The target is a single-stranded DNA-binding protein, and the binder is a nanobody, numbered sequentially along its chain.

Target sequence: MADFLKTDYSNNTGGNFEPVPTGNYEMIINNAQEQATKNGAESLQIDLLVRNDLDKVPGLAETNAKYHNRHVFVDNWKRKATNQYDLEGFQYILQAAGVPEGTPLKTVQDFMKLITGAAVKVYVKQEEDSYNGKTTLKNRVAPWNFETSDYPQIQHVYKDKRPAAGNSQTAKPTQSAPQSTKDPFANTGNSVDISDDDLPF

Starting nanobody: EVQLVESGGGLVQAGGSLRLFCAASGFPVRNNLMAWLRQAPGKRREWVALIFISGYLAYADSVKDRFTISRDNAKNTVSLQMNSLKPEDTAIYFCARILAPDKYLWGQGTQVTVSS

Folding the sequences together gives this model.
Amino acid sequence: MADFLKTDYSNNTGGNFEPVPTGNYEMIINNAQEQATKNGAESLQIDLLVRNDLDKVPGLAETNAKYHNRHVFVDNWKRKATNQYDLEGFQYILQAAGVPEGTPLKTVQDFMKLITGAAVKVYVKQEEDSYNGKTTLKNRVAPWNFETSDYPQIQHVYKDKRPAAGNSQTAKPTQSAPQSTKDPFANTGNSVDISDDDLPF
Amino acid sequence: EVQLVESGGGLVQAGGSLRLFCAASGFPVRNNLMAWLRQAPGKRREWVALIFISGYLAYADSVKDRFTISRDNAKNTVSLQMNSLKPEDTAIYFCARILAPDKYLWGQGTQVTVSS
């Protein structure tokens, strides 16, 4: 006769909407995917994951040690005038991921696969964003803020259990949902203005 | 200590096949961009095959469809299967861990000689 469960959301904390403080973070490129807003603006979104294997590094005490496992989402918008990505920006990210000069990429999907799993050092800025009388904090990362990692040996432990060694496939889209919100834009949707004034030309 | 040791080189007739092995120690190959490069007499060292952390593979045009890079994460090895070998494939072959576009860690190399 007793109910199995009565809904009570008072202990449900939303995802951590507070961005990370400005600083240099050692990160993994956890995922990259193309997406679009309801108004058709297209982005290649990079999911940067703060590594949890560097907590004892003194120079990272205020960044990685405090904010490990946090995600920072970076949008690379197509230019309004051409509906094409800024390929100069991609060159910075490829260089940071250690990709050799002259590596051919045929498609944007190749770019996304090629960088996934790489360790990178990223300068992340925290900035105020005021819109319609509201002030929020957001993280901003420019492509030139990507640099090669100082700690290329990855010993990060992923929250969702990975299959045994030998799984060389791209990280599966089935990453545990706890880091995802109601839709893919929830983590970045609040940082995307309804007016796309910030889109590159 | 980080170390890469290549093996499997030798003399082979044109059209033949050879498999190179790279044993890595001091780091897991699964978490690193790994490569095979080669240096022919009088030429620059050039990459021929790459295996990215994600498992994505890239090949130089000169070896595409003839060479196959693979890794064995359990044995911590990287391999290069070379088929349809040509005399111009004669070179010292190096296994490499790529830390940055201009920063590589190499093994000592293994000689491959393809006779006509």

The site combines a target loop (G98 to K106), helical residues such as Q95, K113 and L114, strand residue G117, and a further loop stretch from T148 to I154. All structures and outcomes here come from computation, not from laboratory measurement. Each design is compared with the template, the best design up to that point.

## Design 1

What do A58V in CDR2 and P101S in CDR3 do to the starting nanobody?

Prediction: The design outperforms it in silico and becomes the template. V58 packs against target T103 and P104, where alanine only grazed T103. S101 keeps proline's contact with target Q95 but loses G98. The pose also shifts, so neither substitution can take the credit yet.

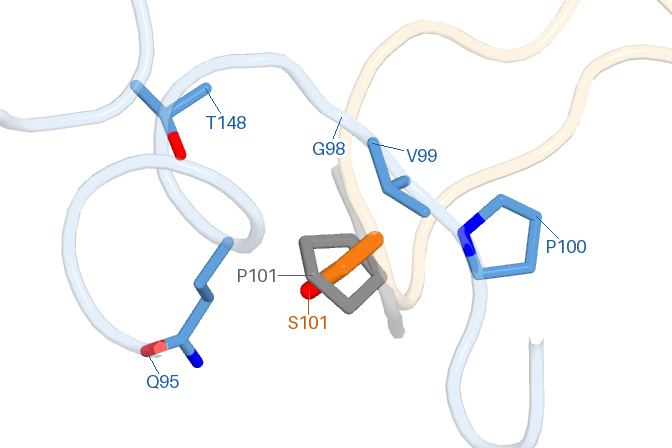
P101S near target Q95, G98 and P100, with the old side chain gray, the new one orange and target residues blue. In every panel, a dashed line is a polar contact in that particular model; the text follows the consensus of the predictions, so the two can differ.

## Design 2

How do L33Q in CDR1, Y56F in CDR2 and A100S in CDR3 fare together?

Prediction: The calculation favors them, and all three are carried forward. Leucine merely brushed the target loop, whereas the Q33 amide hydrogen-bonds to the backbone of target A97. F56 gives up tyrosine's hydrogen bond to target D110 but still packs against D110, K113 and L114. S100, like alanine, hardly reaches the target. The new backbone bond may help, though it is not tested alone.

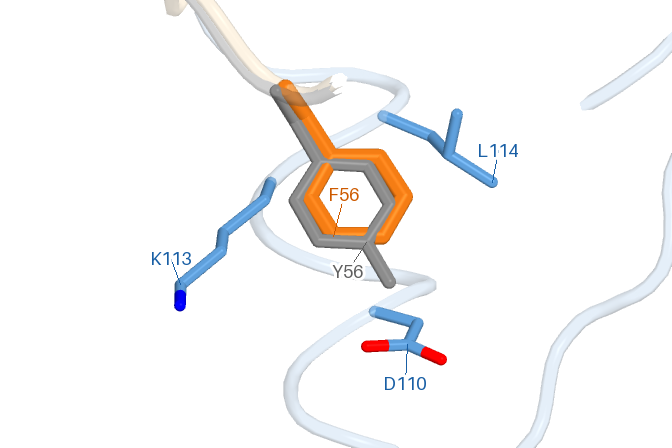
Y56F beside target D110, K113 and L114.

## Design 3

What happens with F52V in CDR2?

Prediction: It underperforms by a wide margin, and the template stays. F52 lies against target V99, P100 and L114, a hydrophobic patch. With valine, no reliable binding arrangement emerges, probably because the short side chain cannot cover what the ring does.

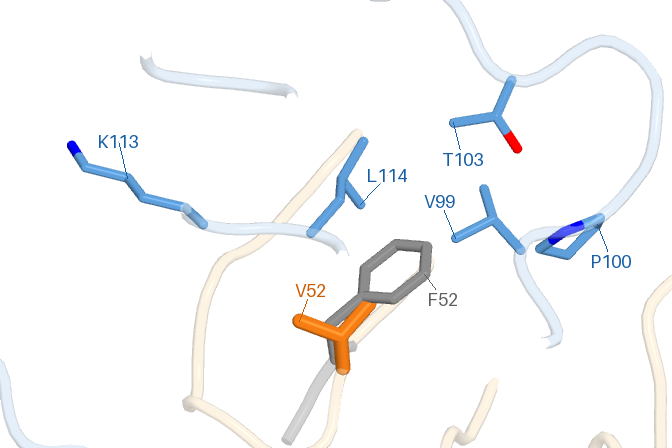
F52V with target V99, P100 and L114.

## Design 4

What about two leucines, I53L in CDR2 and S100L in CDR3?

Prediction: The pair is strongly disfavored by the calculation. L53 rests on target G117 as isoleucine did, and L100 packs against target T148, which serine only skimmed. Further contacts appear elsewhere, so the contacts do not explain the drop.

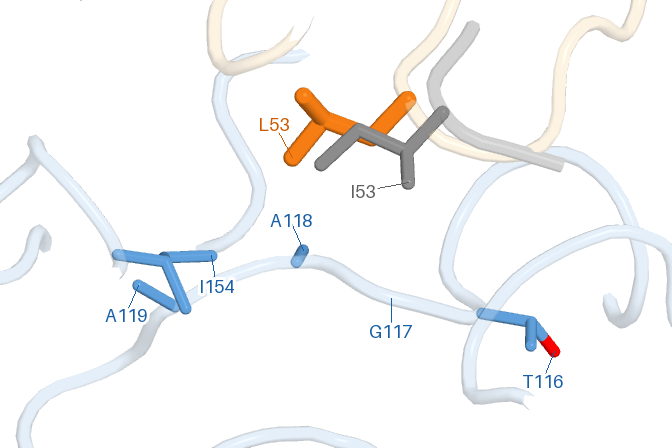
I53L near target T116, G117 and A118.

## Design 5

How does CDR3 respond to S100T and S101A?

Prediction: This design underperforms the template in silico. T100 packs on target T148, while A101 keeps target Q95, adds G98 and forms a backbone-to-backbone hydrogen bond with E101. Binder W47, in the framework, loses its own bond to that target residue's backbone, which may be a poor trade.

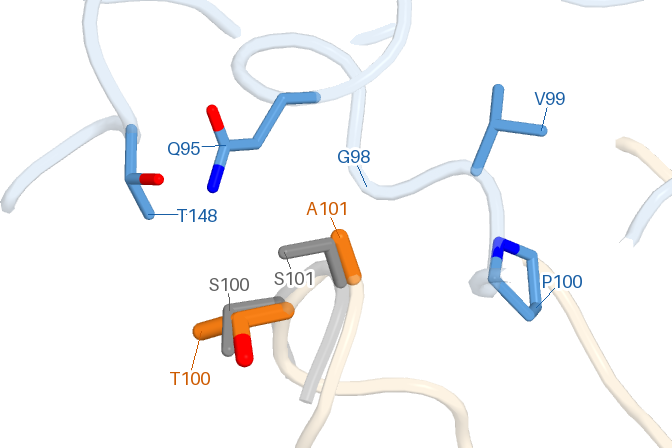
S100T and S101A near target Q95, G98 and T148.

## Design 6

What follows from I53S and F56N in CDR2, with R97L in CDR3?

Prediction: The calculation heavily disfavors the trio. S53 and N56 hydrogen-bond to the backbones of target G117 and K113, respectively, and L97 packs on target Q153, which arginine grazed. However, the packing of F56 against target D110 and L114 is gone, as is binder W47's hydrogen bond. The new polar contacts may not repay these losses.

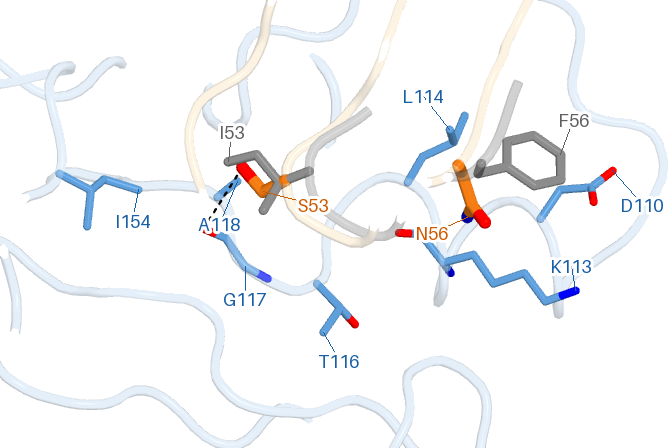
I53S and F56N with target D110, K113, L114 and G117.

## Design 7

What is the effect of P28T in CDR1 and D102T in CDR3?

Prediction: The design outperforms the template and replaces it. Neither threonine makes a lasting target contact, and the old proline only brushed target Q153. Nearby, binder N31 gains a hydrogen bond to target R162, and binder R30 packs against that arginine despite their like charges. Any benefit seems indirect.

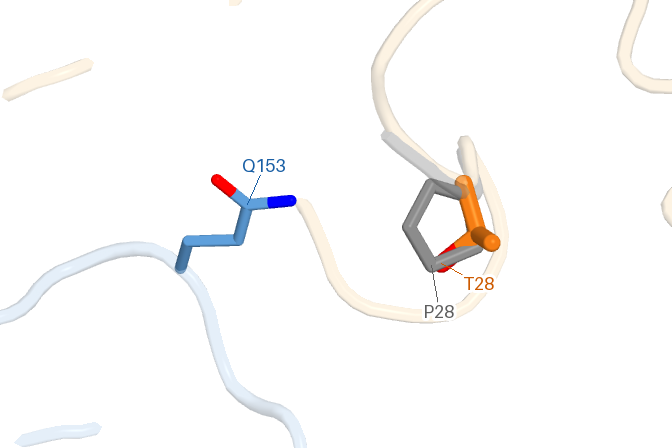
P28T near target Q153.

## Design 8

How do L50H and S54D in CDR2 fare alongside S101G in CDR3?

Prediction: They underperform severely in silico, and the nanobody cannot be placed reliably. In the template, L50 packs on target P100, S54 hydrogen-bonds to the backbone of target K113, and S101 touches target Q95. Aspartate would be a poor partner for a backbone carbonyl, but any of the three could be responsible.

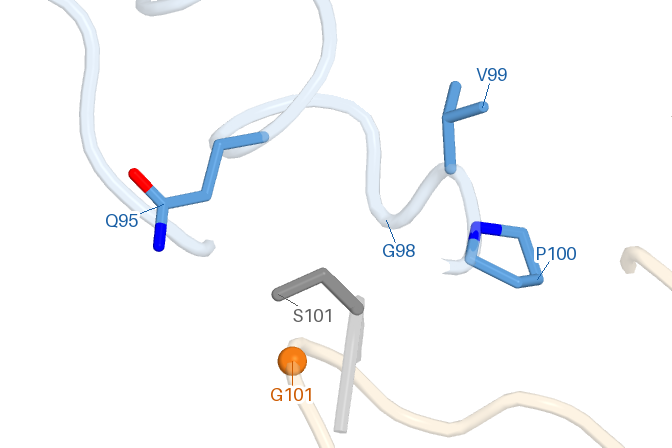
S101G, overlaid on the earlier design's pose, near target Q95, G98 and P100.

## Design 9

What does S54L do by itself in CDR2?

Prediction: It is sharply disfavored by the calculation. Leucine packs against target T116, but it has no hydroxyl, and serine's hydrogen bond to the target K113 backbone is lost. This position appears to suit a small hydrogen-bonding side chain.

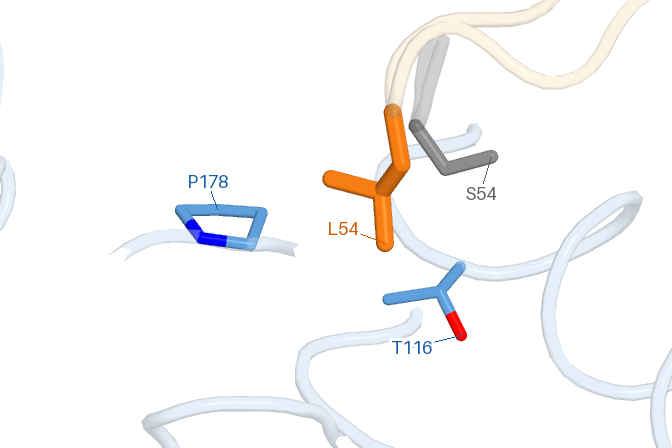
S54L near target T116 and P178, with the old binder overlaid on the new pose.

## Design 10

What comes of F52M and S54W in CDR2, plus L99W in CDR3?

Prediction: The design underperforms by far, with no dependable pose. Methionine removes the ring from the target's hydrophobic patch, and W54 puts bulk where serine bonded to target K113. Both fit the earlier single substitutions. Binder L99 only skimmed target T148 and P152, and the effect of tryptophan there cannot be separated.

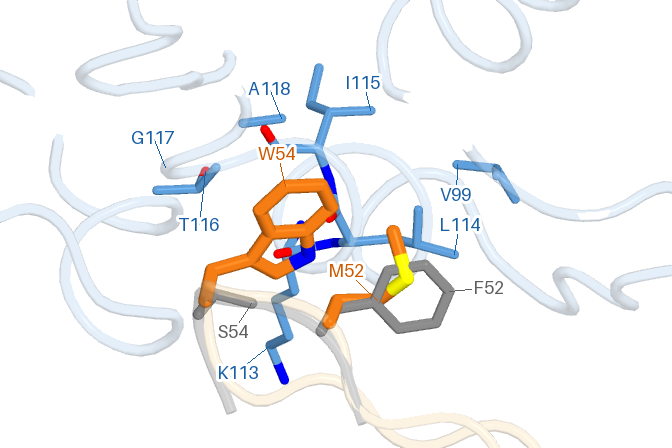
F52M and S54W, overlaid on the earlier design's pose, with target V99, K113 and L114.

## Design 11

How does Q33Y in CDR1 compare?

Prediction: The calculation disfavors it. Tyrosine packs against target A97, G98, V99 and A118 and hydrogen-bonds to the L114 backbone. It gives up glutamine's bond to target A97, and binder R30 and N31 lose touch with target R162. The ring may nudge CDR1 out of place.

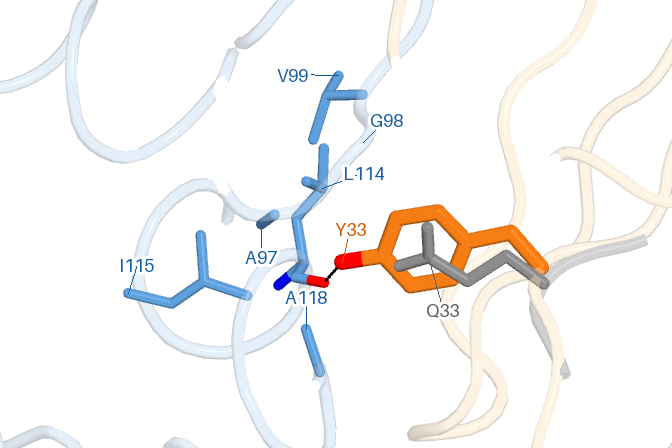
Q33Y among target A97, V99, L114 and A118.

## Design 12

What if T102D restores the original aspartate in CDR3?

Prediction: The reversal underperforms in silico, so T102 stays. Neither residue holds a steady target contact, leaving the cause unclear, though charge or loop shape could matter. The result suggests that D102T contributes to the gain in design 7.

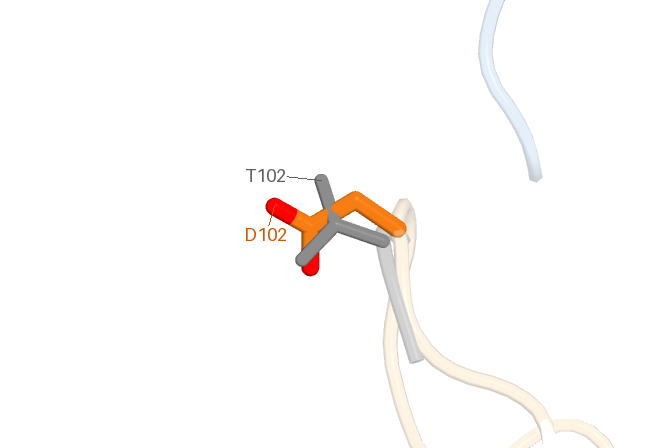
T102D, with no target residue close enough to be drawn.

## Design 13

Where do F52Q in CDR2 and S100T in CDR3 lead?

Prediction: They are strongly disfavored, and no trustworthy complex is found. Glutamine offers a polar amide to target V99, P100 and L114 in place of a ring, and threonine enlarges a residue that hardly touched the target. Given F52V, losing the ring is the likelier main cause.

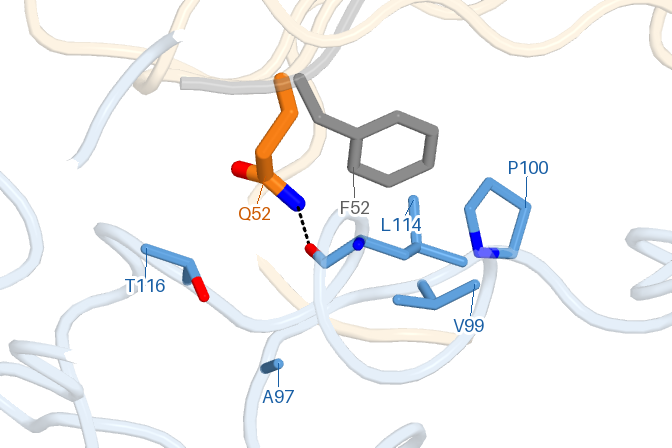
F52Q near target V99, P100 and L114.

## Design 14

What does S100R alone do in CDR3?

Prediction: It underperforms the template by a large margin. Arginine, like serine, makes only glancing contact with target G98 and T148. Its neighbor, binder S101, gains a backbone bond to target E101 but leaves target Q95, suggesting that the long, charged side chain shifts CDR3.

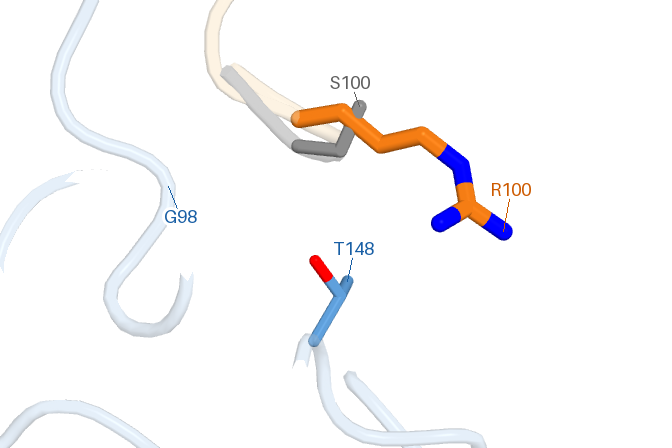
S100R beside target G98 and T148.

## Design 15

What happens when V58A in CDR2, with S100A and S101P in CDR3, restores three starting residues?

Prediction: The design is about level with the template in silico, and the template stays. A58 loosens contact with target T103 and P104, while binder L50 and F52 reach T103. A100 remains at the fringe, and P101 packs on target Q95, G98 and V99. Opposing effects could be cancelling.

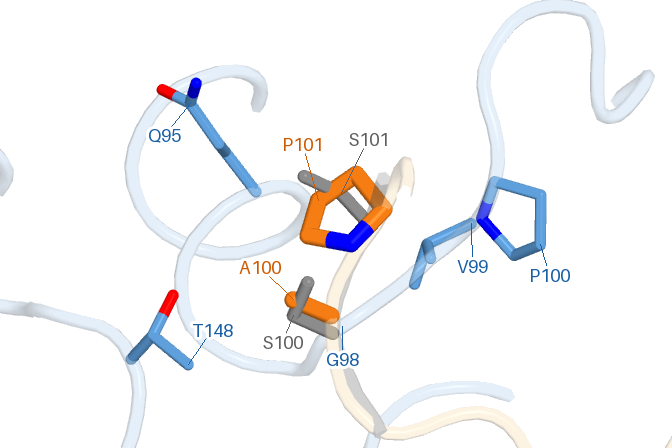
S100A and S101P near target Q95, G98, V99 and T148.

## Design 16

And what does V58A do on its own?

Prediction: Favored by the calculation, it becomes the template. Alanine only grazes target T103 and P104, where valine packed, but binder L50 and F52 again gain T103. The smaller residue may let CDR2 settle closer. Comparison with design 15 suggests that the CDR3 serines, as a pair, are preferable to alanine and proline.

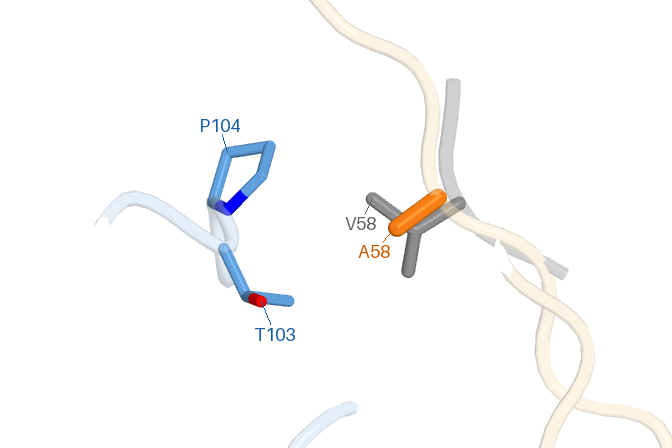
V58A beside target T103 and P104.

## Design 17

How does S100H in CDR3 fare?

Prediction: It underperforms markedly in silico, and S100 is kept. Histidine packs on target T148, which serine scarcely touches, so lost contact is not the explanation. Every design with a residue larger than serine here is disfavored, hinting that bulk disturbs how CDR3 sits.

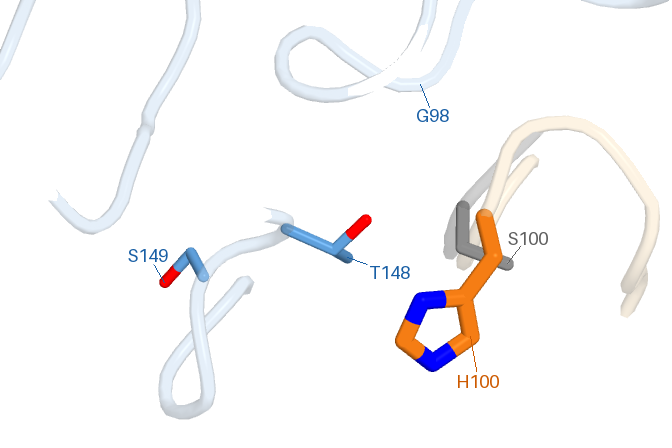
S100H near target G98, T148 and S149.

## What this target wants

The best overall is design 16, which far outperforms the start in silico and has a confidently modelled interface. It carries P28T, L33Q, Y56F, A100S, P101S and D102T.

Final nanobody: EVQLVESGGGLVQAGGSLRLFCAASGFTVRNNQMAWLRQAPGKRREWVALIFISGFLAYADSVKDRFTISRDNAKNTVSLQMNSLKPEDTAIYFCARILSSTKYLWGQGTQVTVSS

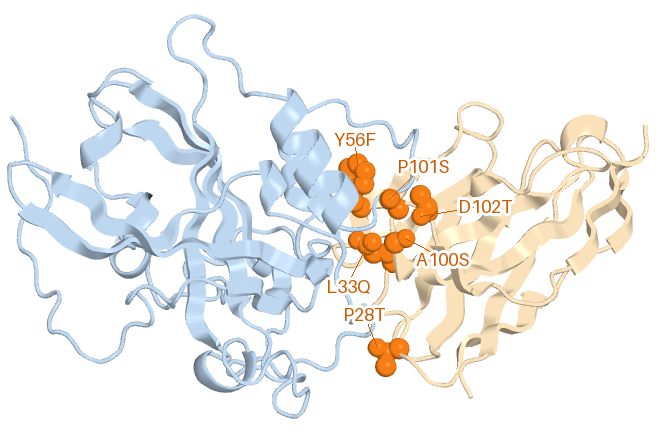
The whole final complex, target pale blue and binder pale orange, with side chains that differ from the start as orange spheres.

The predictions favor a mostly hydrophobic CDR2 face. Binder F52 covers target V99, P100, T103 and L114, and every design replacing it loses a reliable pose. Around it, binder L50 and I98 meet target P100, I53 meets target G117, and F56 lies along the target helix at D110, K113 and L114, though these are not tested singly.

They also favor hydrogen bonds to the target backbone: binder Q33 to A97, W47 to E101 and S54 to K113. Small residues suit binder positions 58 and 100, serine serves at 101 against target Q95, and threonine is preferred to aspartate at 102.

On these predictions, avoid removing the ring at binder position 52, adding bulk at 54 or 100, or placing tyrosine at 33. Extra contacts alone are no guide, since several disfavored designs gain them.